The site on this target, an ester cyclase, posed a mixed chemical problem. It consisted mostly of β-strands displaying aromatic and aliphatic side chains, interspersed with acids and arginines. A binder had to cover the greasy parts while keeping the nearby charges either solvated or paired.

Target sequence: MRMKNVKTMLASLALLCLVSCTDKSAKAVIEEQGKAESVQQAETLDAFYRRYIAAANARDLDAIAGMVSDDVIINGVKKKKEDSVGGFQYILDAVPDYEWKIEDLFTDGERIACRLTDTGTPTKTFLGNEPTGASISITEFASYRVRNGKFIEMWYLIDAAQVKEQLKK

Starting binder, an 86-residue helical minibinder: MTYKEKRRIFYELLKVYKNNEGSDPETAYQIMDYFFRFFAKHIAKSDEEFEGFREIFEELIEENKDDPQVQELLKKRLELLKEERQ

Predicted structure:
Amino acid sequence: MRMKNVKTMLASLALLCLVSCTDKSAKAVIEEQGKAESVQQAETLDAFYRRYIAAANARDLDAIAGMVSDDVIINGVKKKKEDSVGGFQYILDAVPDYEWKIEDLFTDGERIACRLTDTGTPTKTFLGNEPTGASISITEFASYRVRNGKFIEMWYLIDAAQVKEQLKK
Amino acid sequence: MTYKEKRRIFYELLKVYKNNEGSDPETAYQIMDYFFRFFAKHIAKSDEEFEGFREIFEELIEENKDDPQVQELLKKRLELLKEERQ
């Protein structure tokens, strides 16, 4: 009785020992699977958009340019990637401390919808308003379509009346 | 996400549209359509959530009674939501 159970345990332990002897192999296999999963794991649209906003807040316009298609539709108009990057350059030149905060973010398929709060203190004319030393805090709504890891459509709407109102002396 | 939170988002979007100097109703519609798609995926399966969403759109239709383009698009989306529940 005893030896049969020991052999059964050793066979089960050999399966565990294959996992435990393959603990070095299993660590190598797990490490290899981890590398393979990491290499093959596609970025979610949620992570993609958060990376986009993080790049904007870091003033990394090269990273932003890499995320926009060469041809892009912005608010229904055919534009170039450079037009999107130029929009960021304009904002950051006029409002050097401009920050984008994601308030609500939804992603599904190739679509993104977001509500943001944008803050900053203009030091140059911004959206037709002269600086007054006052800061702005405004709501932005944005929606996007993404294909092949790049924005192909961008829709945005800001509360422009808040900019004008908040910059009054 | 609760019905009240969804309602707040659509009301804020409408406010931002009305406050956007040089307002573009097509841009507002496209953004509303994206939010609608995300919300409707879950709402169409619950009578309570569907009724809450229907109320949001009916309120937005009334708030935009002076903008026939916005009104027409919101009505079309509400009808599509009703058809999808069937």
């Amino acid at each position: 009785m005893r030896m049969k159970n020991v052999k059964t345990m050793l066979a089960s332990l050999a399966l565990l020992c294959l996992v435990s002897c393959t603990d070095k192999s299993a660590k190598a296999v797990i490490e290899e699977q981890g590398k393979a999963e990491s290499v093959q794991q596609a970025e979610t649209l949620d992570a993609f958009y958060r990376r986009y906003i993080a790049a904007a807040n870091a003033r990394d316009l090269d990273a932003i340019a890499g995320m926009v298609s060469d041809d892009v539709i912005i608010n229904g108009v055919k534009k170039k990637k450079e037009d999107s990057v130029g929009g960021f350059q304009y904002i950051l030149d006029a409002v050097p401390d401009y920050e984008w905060k994601i308030e609500d973010l939804f992603t599904d398929g190739e679509r993104i919808a977001c509500r943001l709060t944008d803050t900053g203190t203009p030091t140059k004319t911004f959206l037709g308003n002269e600086p007054t030393g006052a800061s702005i805090s405004i709501t932005e709504f944005a929606s996007y379509r993404v294909r092949n890891g790049k924005f192909i459509e961008m829709w945005y709407l800001i509360d422009a009346a808040q900019v004008k109102e908040q910059l009054k002396k | 996400m609760t019905y009240k939170e969804k309602r707040r988002i659509f009301y804020e979007l409408l406010k931002v549209y009305k406050n956007n100097e040089g307002s573009d109703p097509e841009t507002a519609y496209q953004i509303m359509d994206y939010f609608f798609r995300f919300f409707a995926k879950h709402i169409a399966k619950s009578d309570e959530e569907f009724e809450g969403f229907r109320e949001i759109f009916e309120e937005l239709i009334e708030e935009n009674k002076d903008d026939p383009q916005v009104q027409e698009l919101l009505k079309k989306r509400l009808e599509l939501l009703k058809e999808e529940r069937q």

All structures and binding outcomes here came from computational prediction, not from measurement. The binder began with its first two helices lying across the site. Each candidate carried one mutation and was compared with the parent, meaning the best design up to that point.

## Candidate 1: Y34L

In silico, Y34L lowered affinity for the target. The binder's Y34, on helix 2, had rested against target R111 and S143 and hydrogen bonded to E153. Leucine only grazed the first two and had no polar group to offer the acid, so the loss of both reach and hydrogen bonding probably mattered. The starting design remained the parent.

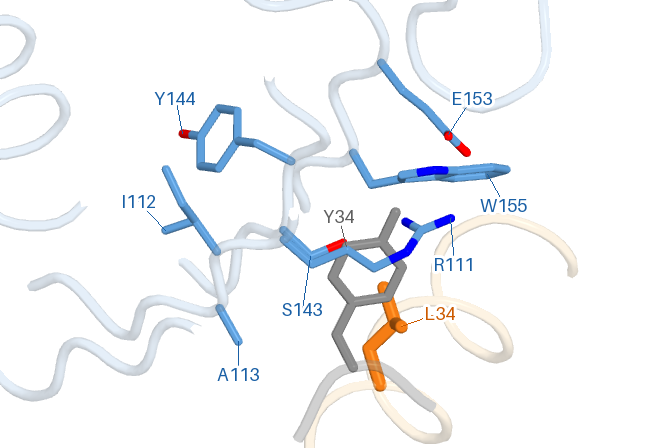
Y34L near target R111, S143 and E153, with the old side chain in gray, the new one in orange and target residues in blue. Each close-up shows one of several predicted models, with close polar atoms joined by dashes; the text goes by what most predictions agree on, which may be fewer bonds.

## Candidate 2: Y34R

After Y34R, the binder was predicted to bind tighter. Arginine kept the contact with target S143, reached W155 and replaced the hydrogen bond to E153 with a salt bridge. Those gains apparently outweighed having a positive charge beside target R111. Together with the leucine result, this suggested that the position suited a long side chain able to engage E153. This candidate became the parent.

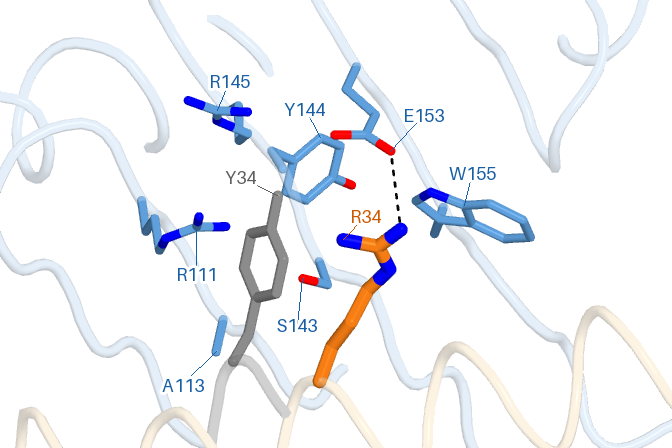
Y34R with target R111, S143, E153 and W155.

## Candidate 3: N19K

The computed result for N19K was weaker binding. On helix 1, the binder's N19 had touched target D159 and A161 and hydrogen bonded to D159. Lysine kept only the A161 contact. A lysine near an aspartate looks attractive on paper, but no salt bridge formed, and the shorter amide seemed better placed to meet the acid. N19 stayed.

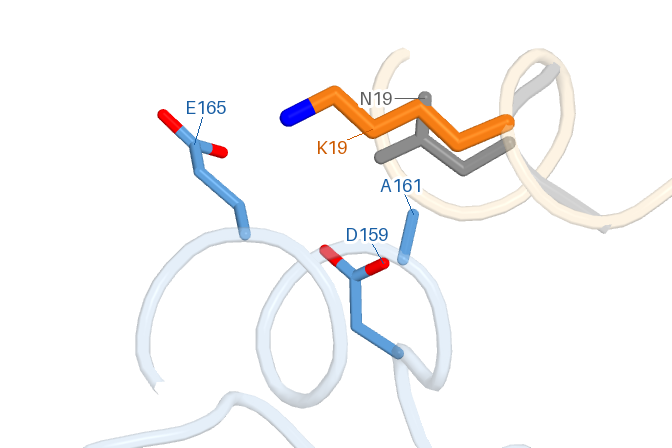
N19K beside target D159 and A161.

## Candidate 4: F38I

In silico, F38I raised affinity by a large margin. The binder's F38, on helix 2, had lain against target F106, T107, D108, R111 and A113. Isoleucine kept all of these and added I112. Nearby, binder F35 gained contact with F106 and K41 formed a salt bridge to D108, although H42 lost its hydrogen bond to that acid. The smaller, branched side chain may have let the helix settle more snugly onto the strands. This candidate, carrying Y34R and F38I, became the parent.

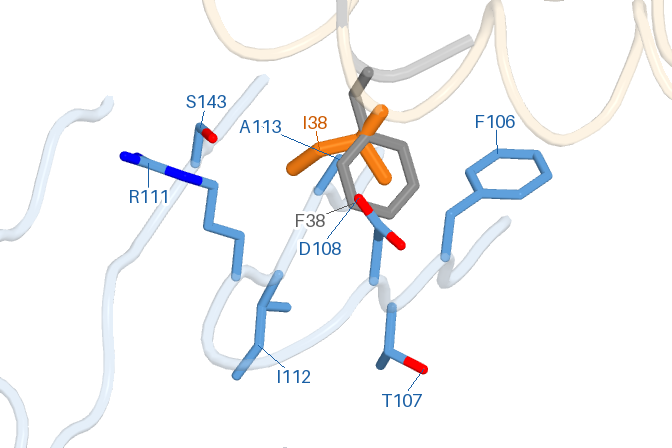
F38I among target F106, T107, D108, R111, I112 and A113.

## Candidate 5: E12S

After E12S, the binder was expected to bind about as before. E12 on helix 1 had formed a salt bridge with target R115 in the starting design, but in this parent it only leaned on F141. Serine did the same, suggesting that the charge was contributing little. The mutation was not kept.

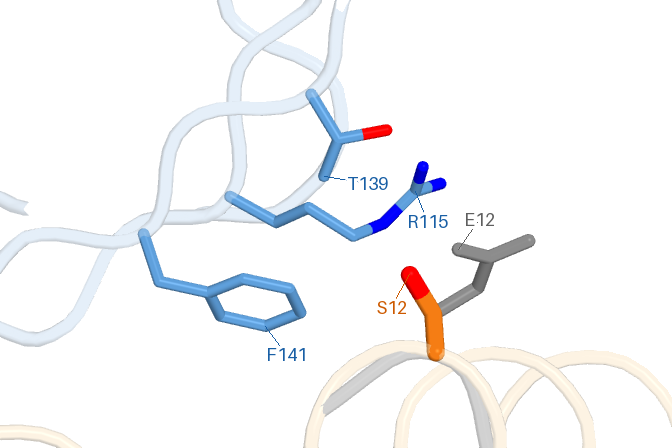
E12S near target R115, T139 and F141.

## Candidate 6: I31V

Computed binding for I31V was essentially unaltered. The binder's I31, on helix 2, had touched target F141, A142, W155 and Y156. Valine held on to the aromatic residues and traded A142 for L157. This hydrophobic patch appeared to accept either branched side chain, and the parent kept isoleucine.

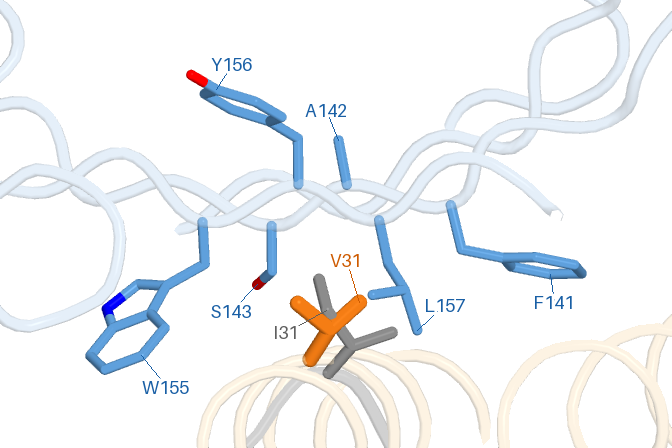
I31V against target F141, A142, W155, Y156 and L157.

## Candidate 7: Q30E

In silico, Q30E left affinity about the same. Glutamine and glutamate at this helix 2 position both lay against target W155, which binder E26 now touched too. The two side chains are similar in shape, and that presumably counted for more than their charge. The parent was unchanged.

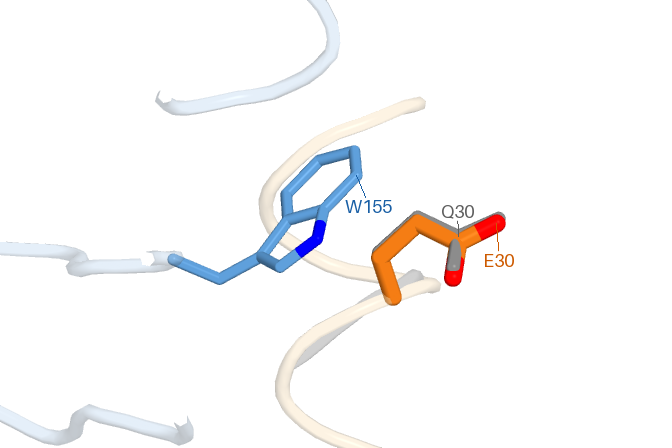
Q30E next to target W155.

## Candidate 8: I43S

After I43S, the binder was predicted to bind more loosely. Neither residue at this helix 2 position made lasting contact with the target, so the effect seemed indirect. Among other shifts, binder I9 lost target F106 and N20 lost its hydrogen bond to D159. Isoleucine may have supported the binder's own fold, though the contacts could not establish that. I43 was retained.

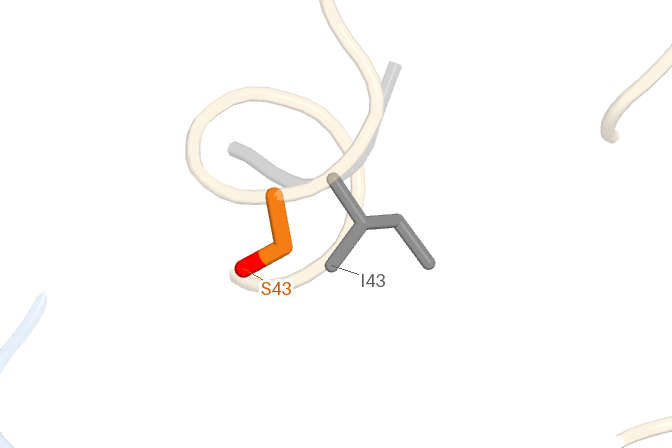
I43S, with no target residue close enough to be drawn.

## Candidate 9: Q71V

The calculation for Q71V gave roughly unaltered binding. This position lay on the binder's fourth helix, and neither glutamine nor valine engaged the target. Binder H42 picked up a hydrogen bond to the backbone of target T107, without evident benefit. The mutation was not carried forward.

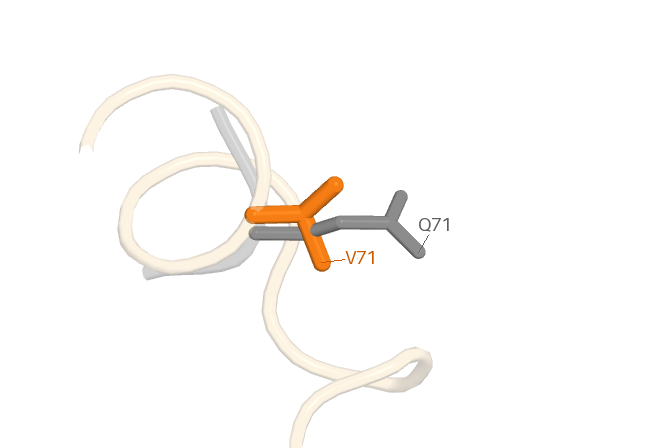
Q71V, with the old binder laid onto the new pose and no target residue near enough to show.

## Candidate 10: R37S

In silico, R37S lowered affinity sharply. The binder's R37, on helix 2, had no persistent target contact, whereas serine hydrogen bonded to target R111. Elsewhere, binder K41 came close to the like charge of R111, while I9 lost F106 and N20 lost its bond to D159. Serine favors helices less than arginine does and may have unsettled this stretch, but the contacts did not explain so large a drop. The parent kept R37.

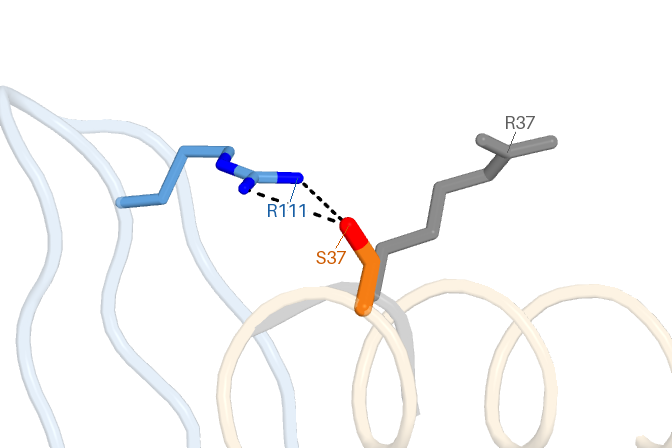
R37S beside target R111.

## Candidate 11: G22D

After G22D, predicted binding stayed about where it was. Neither glycine nor aspartate, at the end of binder helix 1, engaged the target. The hydrogen bond from binder N20 to target D159 disappeared here too, which suggested that its loss alone did not account for the drops in other candidates. G22 stayed.

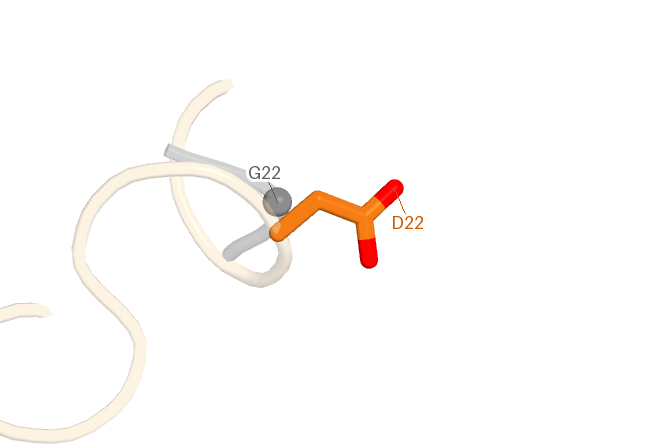
G22D, with no target residue within drawing range.

## Candidate 12: K41L

Computed for K41L was much weaker binding. The binder's K41, on helix 2, had lain against target D108 and formed a salt bridge with it. Leucine merely brushed the aspartate and could not pair with its charge. The lost ion pair was the most plausible cause, and the mutation was discarded.

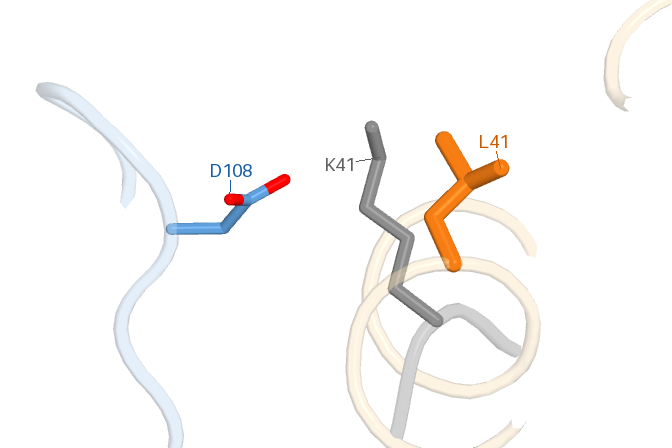
K41L facing target D108.

## Candidate 13: F35L

In silico, F35L reduced affinity by a large amount. The binder's F35 sat on helix 2 in the middle of the interface, touching target F106, A113, C114 and F141. Leucine kept only F141 and shifted toward A142 and S143, while binder F39 moved onto A113 and I9 lost F106. This looked like a rearranged interface with a poorer fit. F35 was retained.

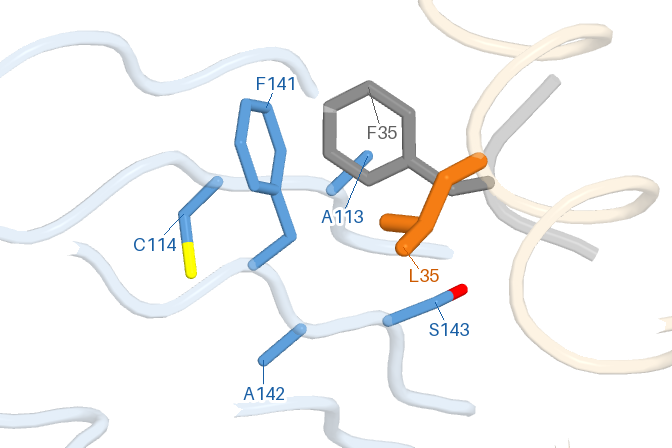
F35L near target A113, C114, F141, A142 and S143, with the old binder laid onto the new pose.

## Candidate 14: F35V

After F35V, the binder was modelled as binding about as well as the parent. Valine gave up target F106 and C114 but stayed against A113 and F141. An aromatic ring was therefore apparently dispensable, and smaller size alone could not explain the leucine result. Both tolerated residues touched A113 as well as F141, so shape and placement probably mattered more. The parent did not change.

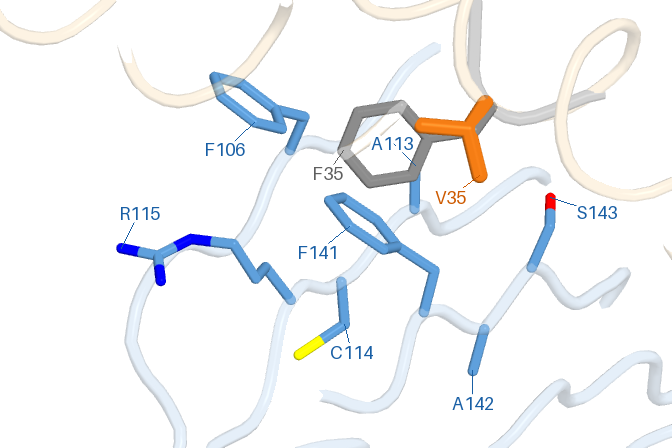
F35V with target F106, A113, C114 and F141.

## Candidate 15: V16K

The computed outcome of V16K was far weaker binding. On helix 1, the binder's V16 had nestled among target T139, F141, L157 and D159. Lysine still touched F141 and hydrogen bonded to Q162 and the T139 backbone, but it lost L157 and D159. Binder N19 also came away from D159. The new bonds apparently could not repay putting a long, charged side chain where a compact hydrophobe had fitted. V16 stayed.

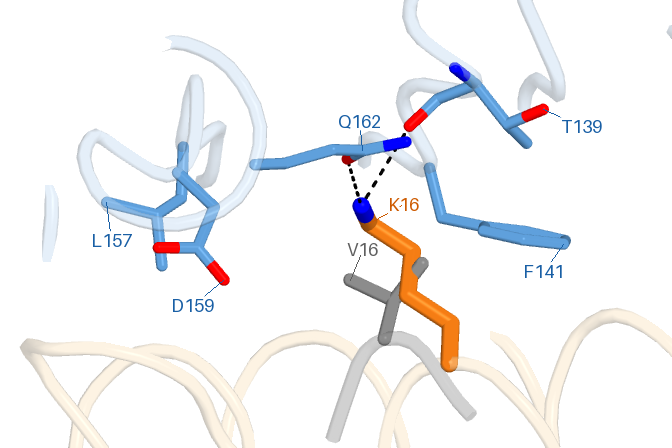
V16K among target T139, F141, L157, D159 and Q162.

## Candidate 16: A28G

In silico, A28G lowered affinity. Alanine and glycine at this helix 2 position both only skimmed target L157, so little changed directly, although binder I31 traded A142 for L157. Glycine makes a helix more flexible, which offered a plausible but unproven explanation. The parent kept alanine.

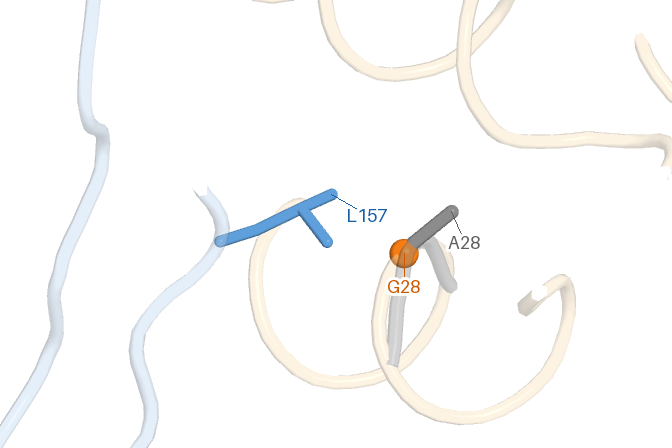
A28G near target L157.

## Candidate 17: N20Q

After N20Q, the binder was expected to bind more loosely. The binder's N20, on helix 1, had touched target L157 and hydrogen bonded to D159. Glutamine kept L157 but bonded to the I158 backbone instead, and binder N19 lost its close packing with D159. Asparagine had made the same switch in the I31V candidate at no clear cost, so the extra length may have mattered more than the change of partner. The mutation was dropped.

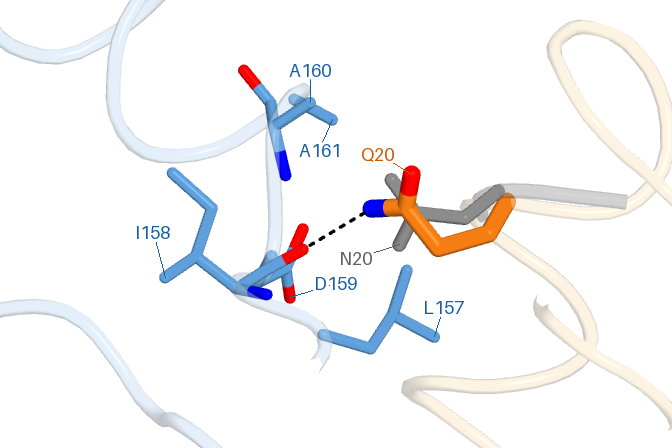
N20Q beside target L157, I158 and D159.

## Candidate 18: R8E

Computed binding for R8E was about the same as for the parent. The binder's R8, on helix 1, had sat near the like charge of target R115. Glutamate removed that pairing but found no stable partner of its own, while binder E12 gained a hydrogen bond to target T139. The repulsion had presumably been mild, and R8 was kept.

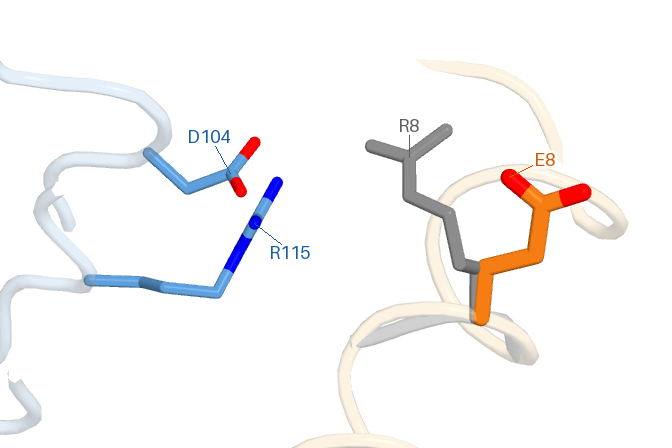
R8E near target D104 and R115.

## The best design and what the target wanted

The best design was candidate 4, which carried Y34R and F38I. It was predicted to bind far better than the starting binder, with a confidently modelled interface.

Final sequence: MTYKEKRRIFYELLKVYKNNEGSDPETAYQIMDRFFRIFAKHIAKSDEEFEGFREIFEELIEENKDDPQVQELLKKRLELLKEERQ

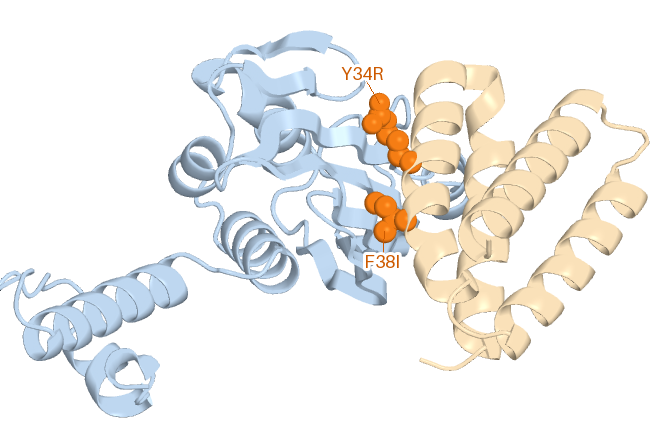
The whole final complex, with the target in pale blue, the binder in pale orange and the side chains that differ from the start as orange spheres.

The predictions favored a closely fitted hydrophobic center. Binder position 38 did much better with isoleucine than phenylalanine against the target stretch from F106 to A113. Position 35 accepted phenylalanine or valine, but not leucine, over A113 and F141. Position 31 took isoleucine or valine against F141 and W155, and position 16 preferred compact valine to lysine beside F141 and L157.

Around that center, the predictions favored polar side chains with the right reach: binder R34 for target E153, K41 for D108, and short amides at 19 and 20 near D159. Changes at binder positions 8, 12, 22, 30 and 71 made little difference.

The changes to avoid were leucine in place of the partners for E153 and D108, longer side chains at 16, 19 and 20, and serine or glycine at helix 2 positions 28, 37 and 43. Those last positions made little or no contact with the target in the parent, yet predicted binding still depended on them.